Substitutions in a minibinder against an SMI1/KNR4 family protein

The target is an SMI1/KNR4 family protein with this sequence: MNGDRIRVEQTLTAWHRIETWLGEYAPRSHRRLPPPASEEEIRAVERELDLVIPADVRAFYRLHNGTGPDADFEWPTWDGPLPIPEGAWDPEQDPSGYVLPDGGIGPLEKVTYWIDGPAGYGREEEPQQRYLAFVASDPDGFYGLFADCTPGAGYGGLGSYAEADVPTPGSWPSFAAYLTAVADALHDGRGVGTDTDVPGVLHRSLLWDDPRSPSQQDWEPFRG

The starting binder has this sequence: MRPLEDYPPGQQEKIRKMRAFIAEVRELIAGLSEEEQKRIMKKAHKIFRRSPKGIPYFLKRLR

Predicted complex (target, then binder):
């Protein structure tokens, strides 16, 4: 319980560093940060999924119900201008919420949908398994990070999930540690750990991508 | 692997295509280290969702 307070403080500090960066360099991502989730929404997710959300993850949802829009990836940035003018917004084409190297934090209503995907795979062998798939690299939740809500020694850690793979706990000791590493990497203009994706800007939004092989023509790396 | 019929009907063709792409990537990288395979697989999922026109270039670099 005392460790919960420290991790919450770490998470809020790391997020403040990220949000400040967004305000300065990626104003679309900053503007699209959602309002807080309600306590009722948080409790409803815990009841529906039969789990206890770790204190640091819960603290983030008390600030924002996710990180924002998670558009399908049909942008024609390879071949020409955007299909809509800058400043005129199509929410289904707005990827501004993908502010983490592993994607974006989903709103609670999507998180309950994503649990039926790859993050829930393997429960037959481990019926006590409780994975909260709260980070996704895509709107359908086919790759991302989960919070390990399984009672026991791994509680509060982060793991990874992917379509056609088995979810794997133990990537990070906590969401607080993950966000701290992201904030450090963001401000340094480098990848987290050995990841070759670095922070950059695409259409006034933060996107992590590989400068040697960018997936988007207009993406520009951030040079810390 | 989650059966296709458990996904919403509008997503099933996209998932079918993603699974075929991921299977091809997995074959191409099978000789690499575990760490490199994880890194490439993460990028493959991202490219499929964010930049599908880049798939031919991504696959060419793996071959």

Every structure and every effect on binding described here is computed rather than measured.

Trial 1 changes the binder's histidine 45 to tyrosine and glycine 54 to lysine. The predicted effect is positive, so this becomes the parent sequence, the best design so far and the basis for comparison. In helix 2, Tyr45 keeps histidine's contacts with the target's Tyr143 and Glu163 backbone, and its larger ring also reaches Ala162. In helix 3, Lys54 hydrogen-bonds to the target's Ser213 and Pro214, where glycine had no stable contact. Either substitution could supply the gain.

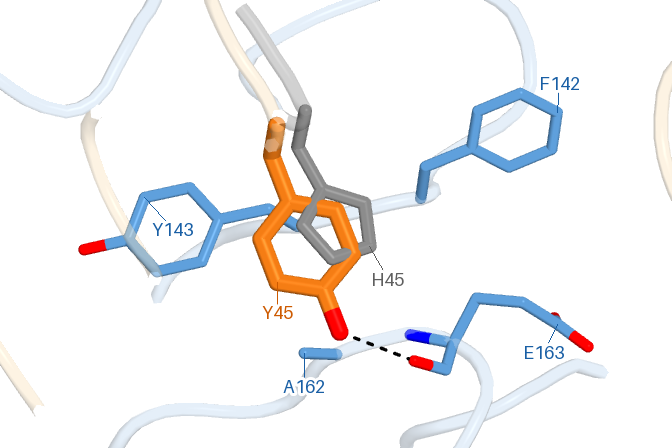
Histidine 45 to tyrosine, with the old side chain gray, the new one orange, and target residues Phe142, Tyr143, Ala162 and Glu163 blue. Dashes in these pictures mark polar contacts in a single prediction; the description keeps to bonds found in a majority of the models.

Trial 2 changes lysine 42 to arginine and arginine 50 to methionine, both in helix 2. The predicted effect is negative, and neither is kept. Arg42 preserves the salt bridges to the target's Asp102 and Asp195 but loses the packing against Asp102 and Tyr143. Met50 still lies against the target's Phe73 and Leu207, but leaves Ser215 and cannot donate arginine's hydrogen bond to the Trp208 backbone.

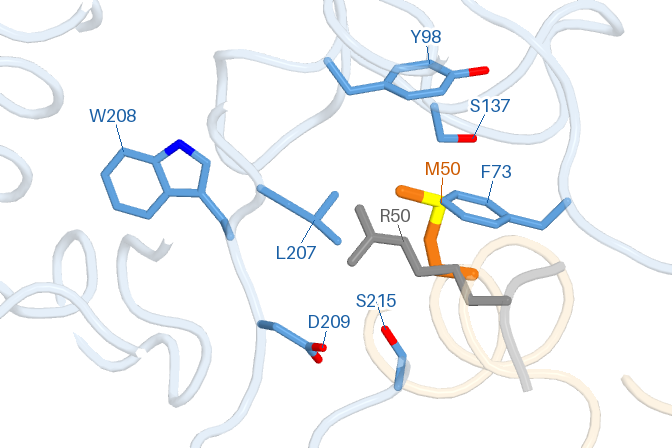
Arginine 50 to methionine, near target Phe73, Leu207, Trp208 and Ser215.

In trial 3, arginine 19 to lysine and lysine 42 to histidine have a negative predicted effect, so the parent sequence stands. Arg19, in helix 1, ordinarily pairs with the target's Glu163, and Lys42 with its Asp102 and Asp195. A short, mostly neutral histidine may suit those acids poorly, but this variant cannot be placed reliably on the target, so its contacts are unknown.

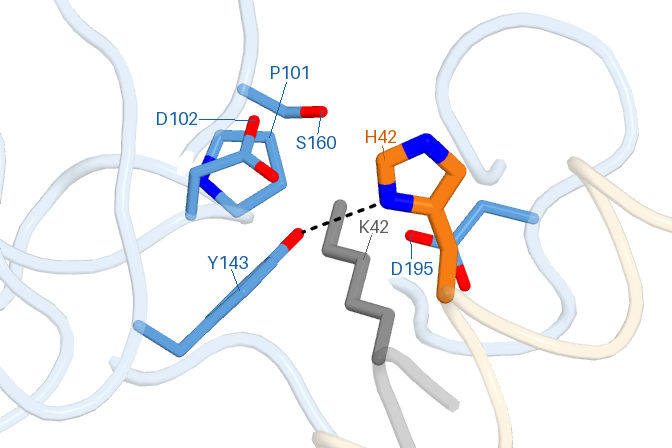
Lysine 42 to histidine, with target Asp102, Tyr143 and Asp195.

Trial 4 changes only arginine 49 to serine, with a positive predicted effect, and the substitution is kept. From helix 2, arginine formed salt bridges with the target's Asp72, Asp138 and Asp140 and touched Phe142; serine simply rests against Asp138. The binder shifts, bringing its Arg2 against the target's Asp116 and its Lys14 against the target's Trp75. The new seating may be worth more than the lost salt bridges.

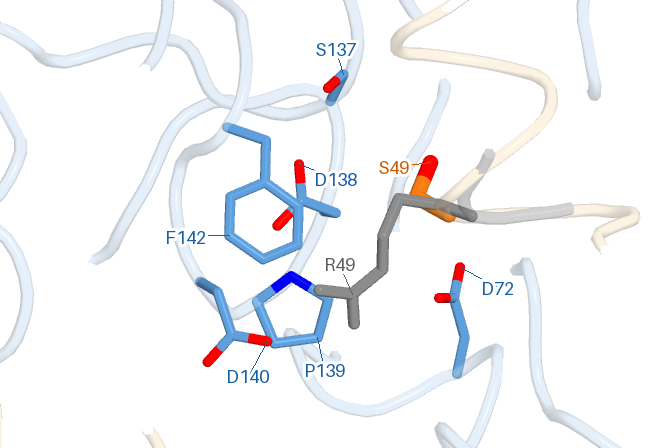
Arginine 49 to serine, among target Asp72, Asp138, Asp140 and Phe142.

Trial 5 combines isoleucine 15 to valine with tyrosine 57 to glutamate. The predicted effect is positive, and both enter the parent sequence. Val15, in helix 1, retains the contact with the target's Phe142. Glu57, in helix 3, grazes the target's Ser213, where tyrosine had no lasting partner. The binder's Phe48 gains target Trp78 while its Lys14 loses target Trp75. These small exchanges do not clearly explain the improvement.

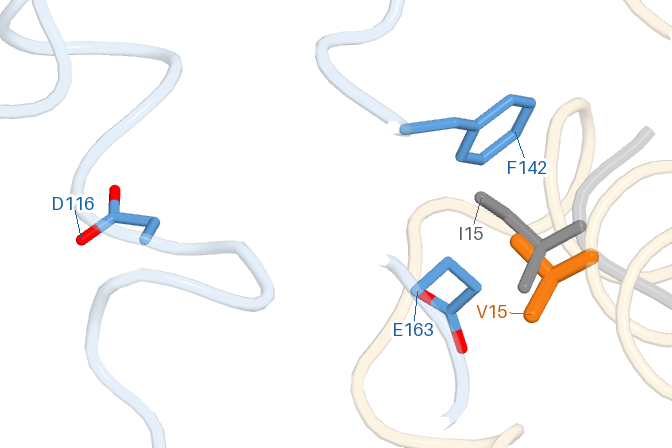
Isoleucine 15 to valine, beside target Asp116, Phe142 and Glu163.

For trial 6, lysine 43 to arginine with tyrosine 45 to histidine, the predicted effect is negative and both are dropped. Arg43, in helix 2, keeps the salt bridges to the target's Asp197 and Asp210 but loses the hydrogen bond to Thr196. His45 holds the target's Tyr143 and Ala162 while giving up Phe142 and Glu163, suggesting that the smaller ring covers this patch less well.

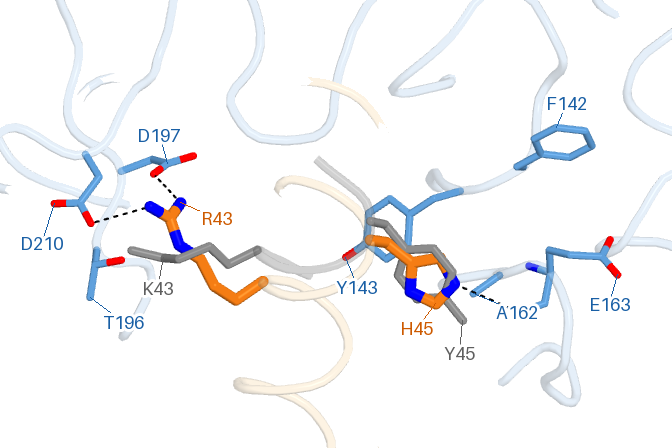
Tyrosine 45 to histidine and lysine 43 to arginine, with target Tyr143, Glu163, Asp197 and Asp210.

Trial 7 changes glycine 10 to glutamate, methionine 18 to alanine and lysine 60 to glutamate. Their predicted effect is negative, leaving the parent sequence unchanged. Binder positions 10 and 60 have no stable target contact before or after. In helix 1, Met18 spans the target's Phe142 and Glu163, whereas alanine reaches only Phe142. The binder's Lys42, Phe48 and Ser49 also lose packing, although its Gln11 and Lys14 gain some.

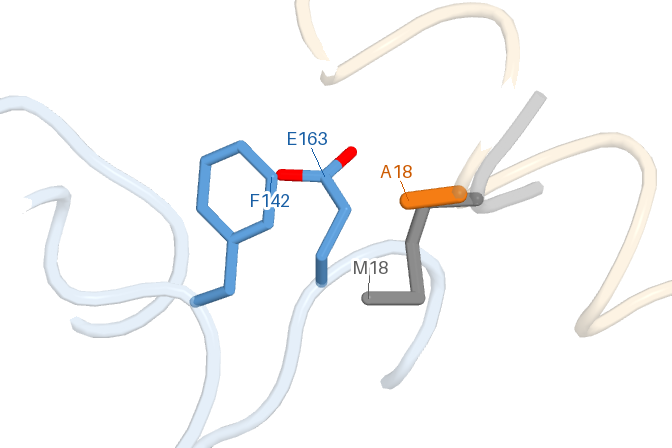
Methionine 18 to alanine, beside target Phe142 and Glu163.

Trial 8 tests methionine 18 to alanine alone. The predicted effect is strongly negative, and methionine stays. Contact with the target's Glu163 again disappears, so the long, flexible side chain probably fills space that a methyl group cannot. The glutamates of trial 7 apparently soften this loss, though neither has a direct contact to show why.

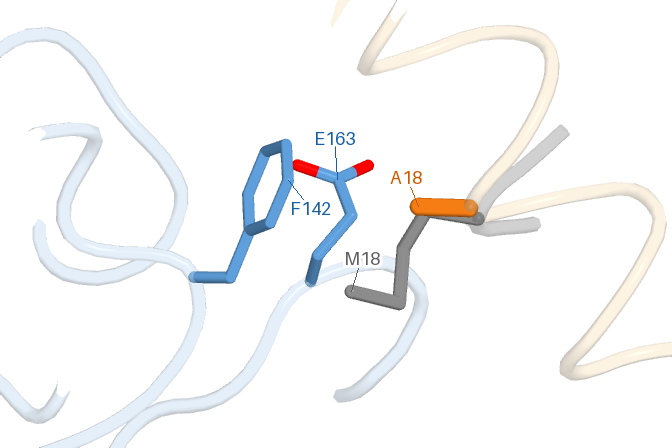
Methionine 18 to alanine, with target Phe142 and Glu163.

Trial 9 pairs glutamate 35 to asparagine with tyrosine 45 to histidine, for a negative predicted effect; neither carries forward. Glu35, in helix 2, only brushed the target's Thr194, and asparagine makes no stable contact. His45 again loses the target's Phe142 and the hydrogen bond to the Glu163 backbone. The resemblance to trial 6 points toward histidine, without isolating it.

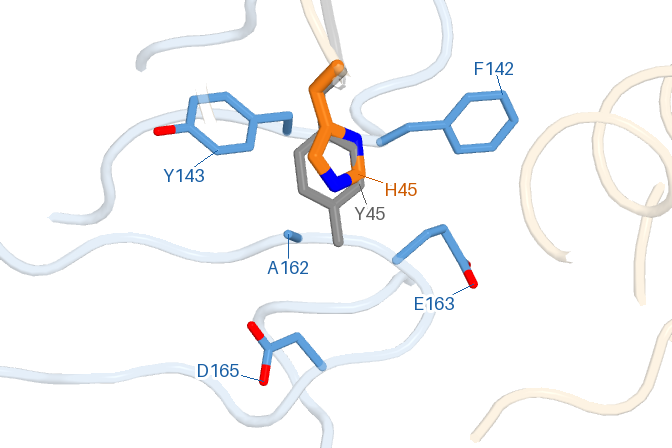
Tyrosine 45 to histidine, near target Phe142, Tyr143, Ala162 and Glu163.

In trial 10, lysine 54 to tyrosine has a negative predicted effect and is discarded. The ring lies against the target's Ser215, but lysine's hydrogen bond to the Pro214 backbone is gone, as is the bond from binder Lys43 to target Thr196. A flexible amine seems to suit this target loop better than a ring.

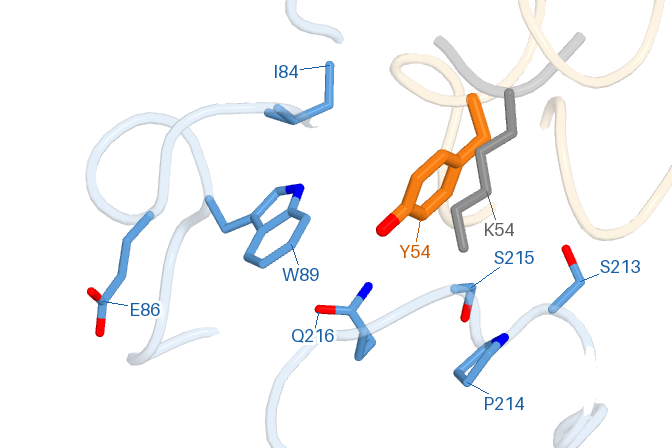
Lysine 54 to tyrosine, beside target Ser213, Pro214 and Ser215.

Trial 11 changes lysine 43 to methionine, tyrosine 45 to leucine and lysine 54 to histidine. The predicted effect is strongly negative, and the parent sequence holds. Uncharged Met43 loses the target's Thr196, Asp197 and Asp210. Leu45 keeps only target Tyr143, and His54 no longer reaches target Pro214. Separate parts of the interface thin out together, so the cost cannot be assigned to one substitution.

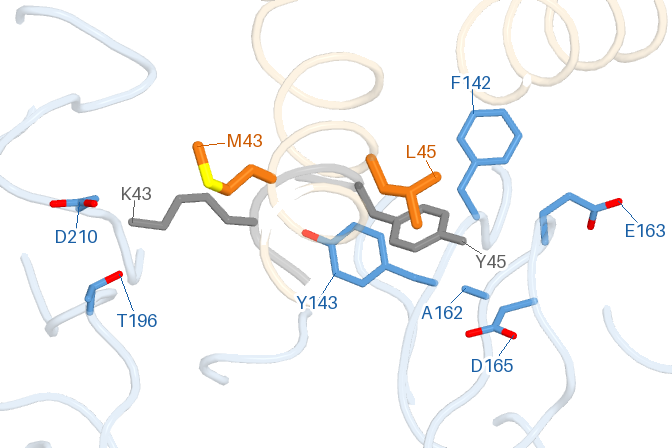
Tyrosine 45 to leucine and lysine 43 to methionine, with target Tyr143, Glu163, Thr196 and Asp210.

Trial 12, tyrosine 45 to histidine with lysine 46 to asparagine, gives a large negative predicted effect and is set aside. His45 shows its familiar reduced footprint. In helix 2, Asn46 replaces a salt bridge to the target's Asp197 with a hydrogen bond and loses the Pro101 backbone. The drop exceeds those in trials 6 and 9, suggesting that the short, polar asparagine adds its own cost.

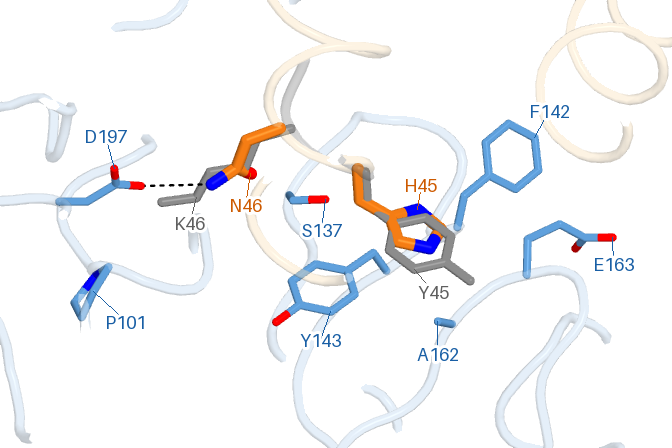
Tyrosine 45 to histidine and lysine 46 to asparagine, with target Pro101, Tyr143, Glu163 and Asp197.

Trial 13 changes tyrosine 7 to valine and tyrosine 45 to lysine. The predicted effect is strongly negative, so both tyrosines remain. Val7, in the binder's opening loop, lacks the hydroxyl needed to bond with the target's Glu163. Lys45 keeps target Ala162 and pairs with Asp165, but abandons Phe142, Tyr143 and Glu163. The binder shifts, and its Lys42 loses both packing and the salt bridge to target Asp195.

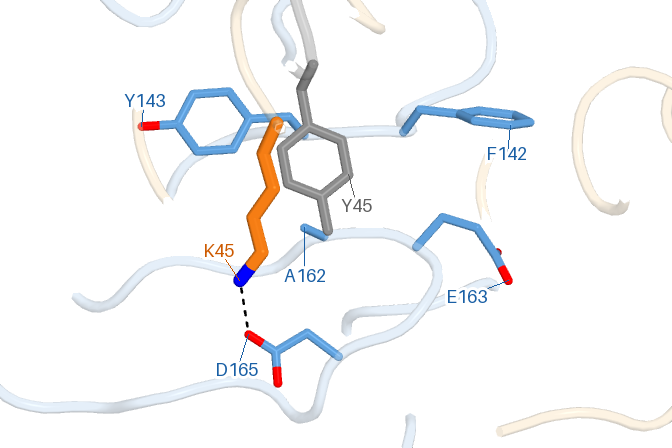
Tyrosine 45 to lysine, near target Tyr143, Ala162 and Asp165.

Trial 14 brings valine 15 to leucine and lysine 46 to arginine, whose predicted effect is strongly negative; neither is retained. Leu15 touches the target's Glu163 as well as Phe142. Arg46 pairs with the target's Asp195 as well as Asp197, but loses the Pro101 backbone, and binder Lys42 stops packing against target Asp102. Crowding is possible, though the contacts hardly explain so large a drop.

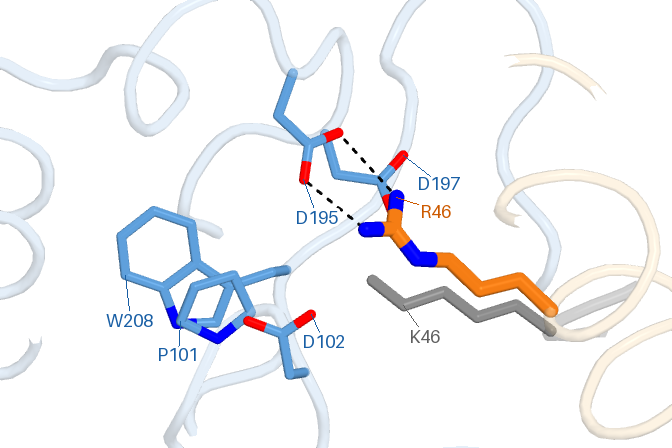
Lysine 46 to arginine, among target Pro101, Asp102, Asp195 and Asp197.

In trial 15, glutamate 5 to arginine accompanies serine 49 to tryptophan. The predicted effect is negative, and the parent sequence stands. Binder position 5, in the opening loop, has no stable target contact either way. Trp49 keeps the target's Asp138 and adds Asp72, Tyr98 and Pro139. So bulky a ring may screen those acids from water without balancing their charge.

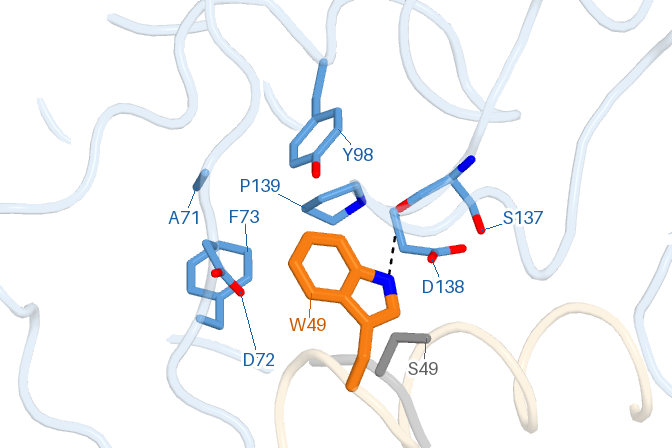
Serine 49 to tryptophan, with target Asp72, Tyr98, Asp138 and Pro139.

Trial 16 changes arginine 39 to isoleucine and lysine 53 to proline. A strongly negative predicted effect rules out the pair. In helix 2, position 39 moves from the target's Thr196 to Thr194, while position 53 has no lasting contact before or after. The binder shifts, and its Ser51 loses a hydrogen bond to target Ser215. Proline may distort the start of helix 3, but it is not tested alone.

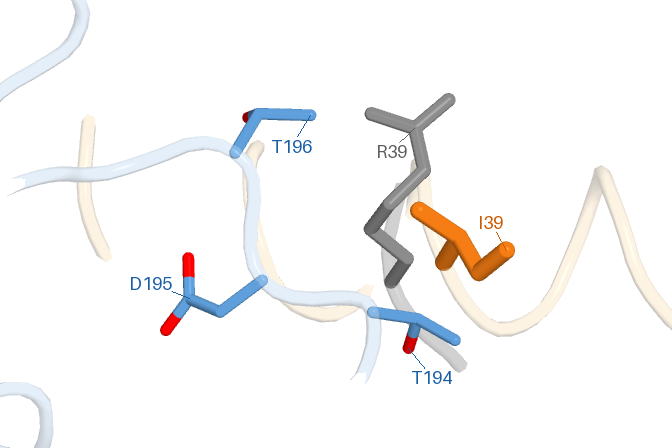
Arginine 39 to isoleucine, beside target Thr194, Asp195 and Thr196.

Trial 17 changes arginine 2 to asparagine, lysine 46 to phenylalanine and serine 49 to isoleucine. The predicted effect is positive, and all three join the parent sequence. Asn2 gives up only glancing contacts. Phe46 trades lysine's polar bonds for packing against the target's Asp102, Ser137 and Tyr143, and binder Lys42 takes over the bond to the target's Pro101 backbone. Ile49 keeps target Asp138 and adds Phe142. This region seems to welcome well-fitted nonpolar side chains despite its acids, although no substitution can be credited separately.

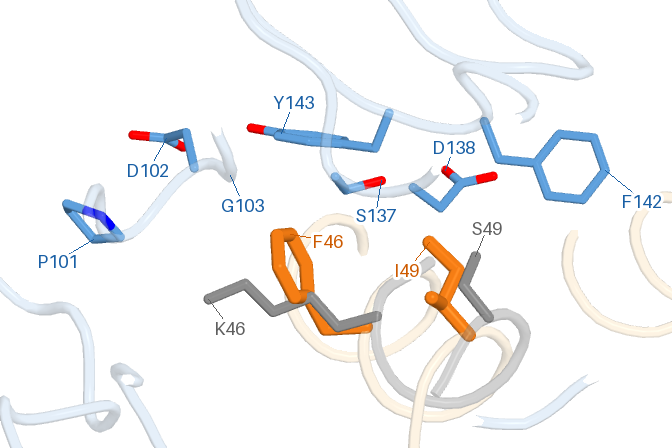
Lysine 46 to phenylalanine and serine 49 to isoleucine, with target Asp102, Ser137, Asp138, Phe142 and Tyr143.

Trial 18 changes lysine 42 to arginine, tyrosine 45 to phenylalanine and serine 51 to glycine. The predicted effect is negative, and none is kept. Arg42 retains its polar bonds but loses packing against target Asp102. Phe45 adds target Phe142 but has no hydroxyl for the Glu163 backbone. Gly51, in the loop after helix 2, loses serine's hydrogen bond and only skims target Ser215. The missing hydrogen bonds plausibly contribute.

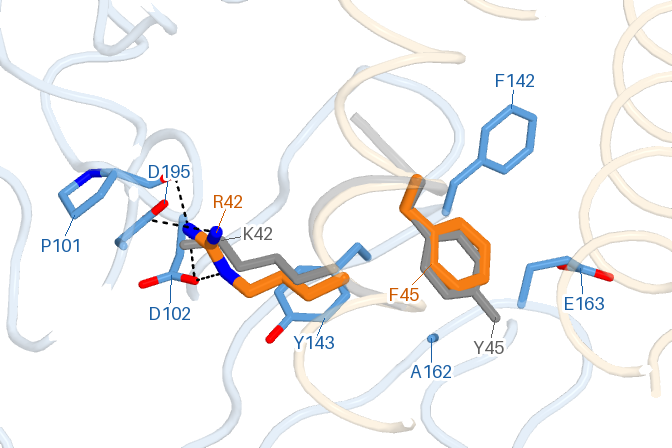
Tyrosine 45 to phenylalanine and lysine 42 to arginine, with target Asp102, Tyr143, Glu163 and Asp195.

The best design comes from trial 17 and also builds on trials 1, 4 and 5. It is predicted to be far better than the start, with a confidently modelled interface. Its sequence is: MNPLEDYPPGQQEKVRKMRAFIAEVRELIAGLSEEEQKRIMKKAYFIFIRSPKKIPEFLKRLR

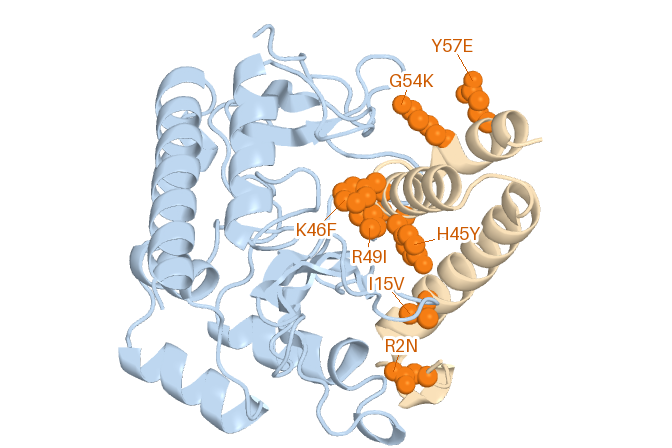
The final complex, with the target pale blue, the binder pale orange and side chains that differ from the start as orange spheres.

The predictions favor a binder that covers the target's Phe142, Tyr143 and Glu163 with closely fitted side chains. Binder position 18 prefers methionine to alanine, and position 45 does best with tyrosine, which offers both a ring and a hydroxyl. Valine at 15, phenylalanine at 46 and isoleucine at 49 complete this surface, although they, like Tyr45, are supported only in combination.

Around that center, the predictions favor lysines at binder positions 42 and 43 facing the target's aspartates, and hydrogen-bond donors at 50, 51 and 54 facing its backbone from Trp208 to Ser215. They disfavor tyrosine at 54 and arginine at 49. With less certainty, they also disfavor tryptophan at 49, proline at 53, asparagine at 46 and arginine at 42, 43 or 46. Even on this acidic surface, an extra salt bridge is no guarantee of better predicted binding.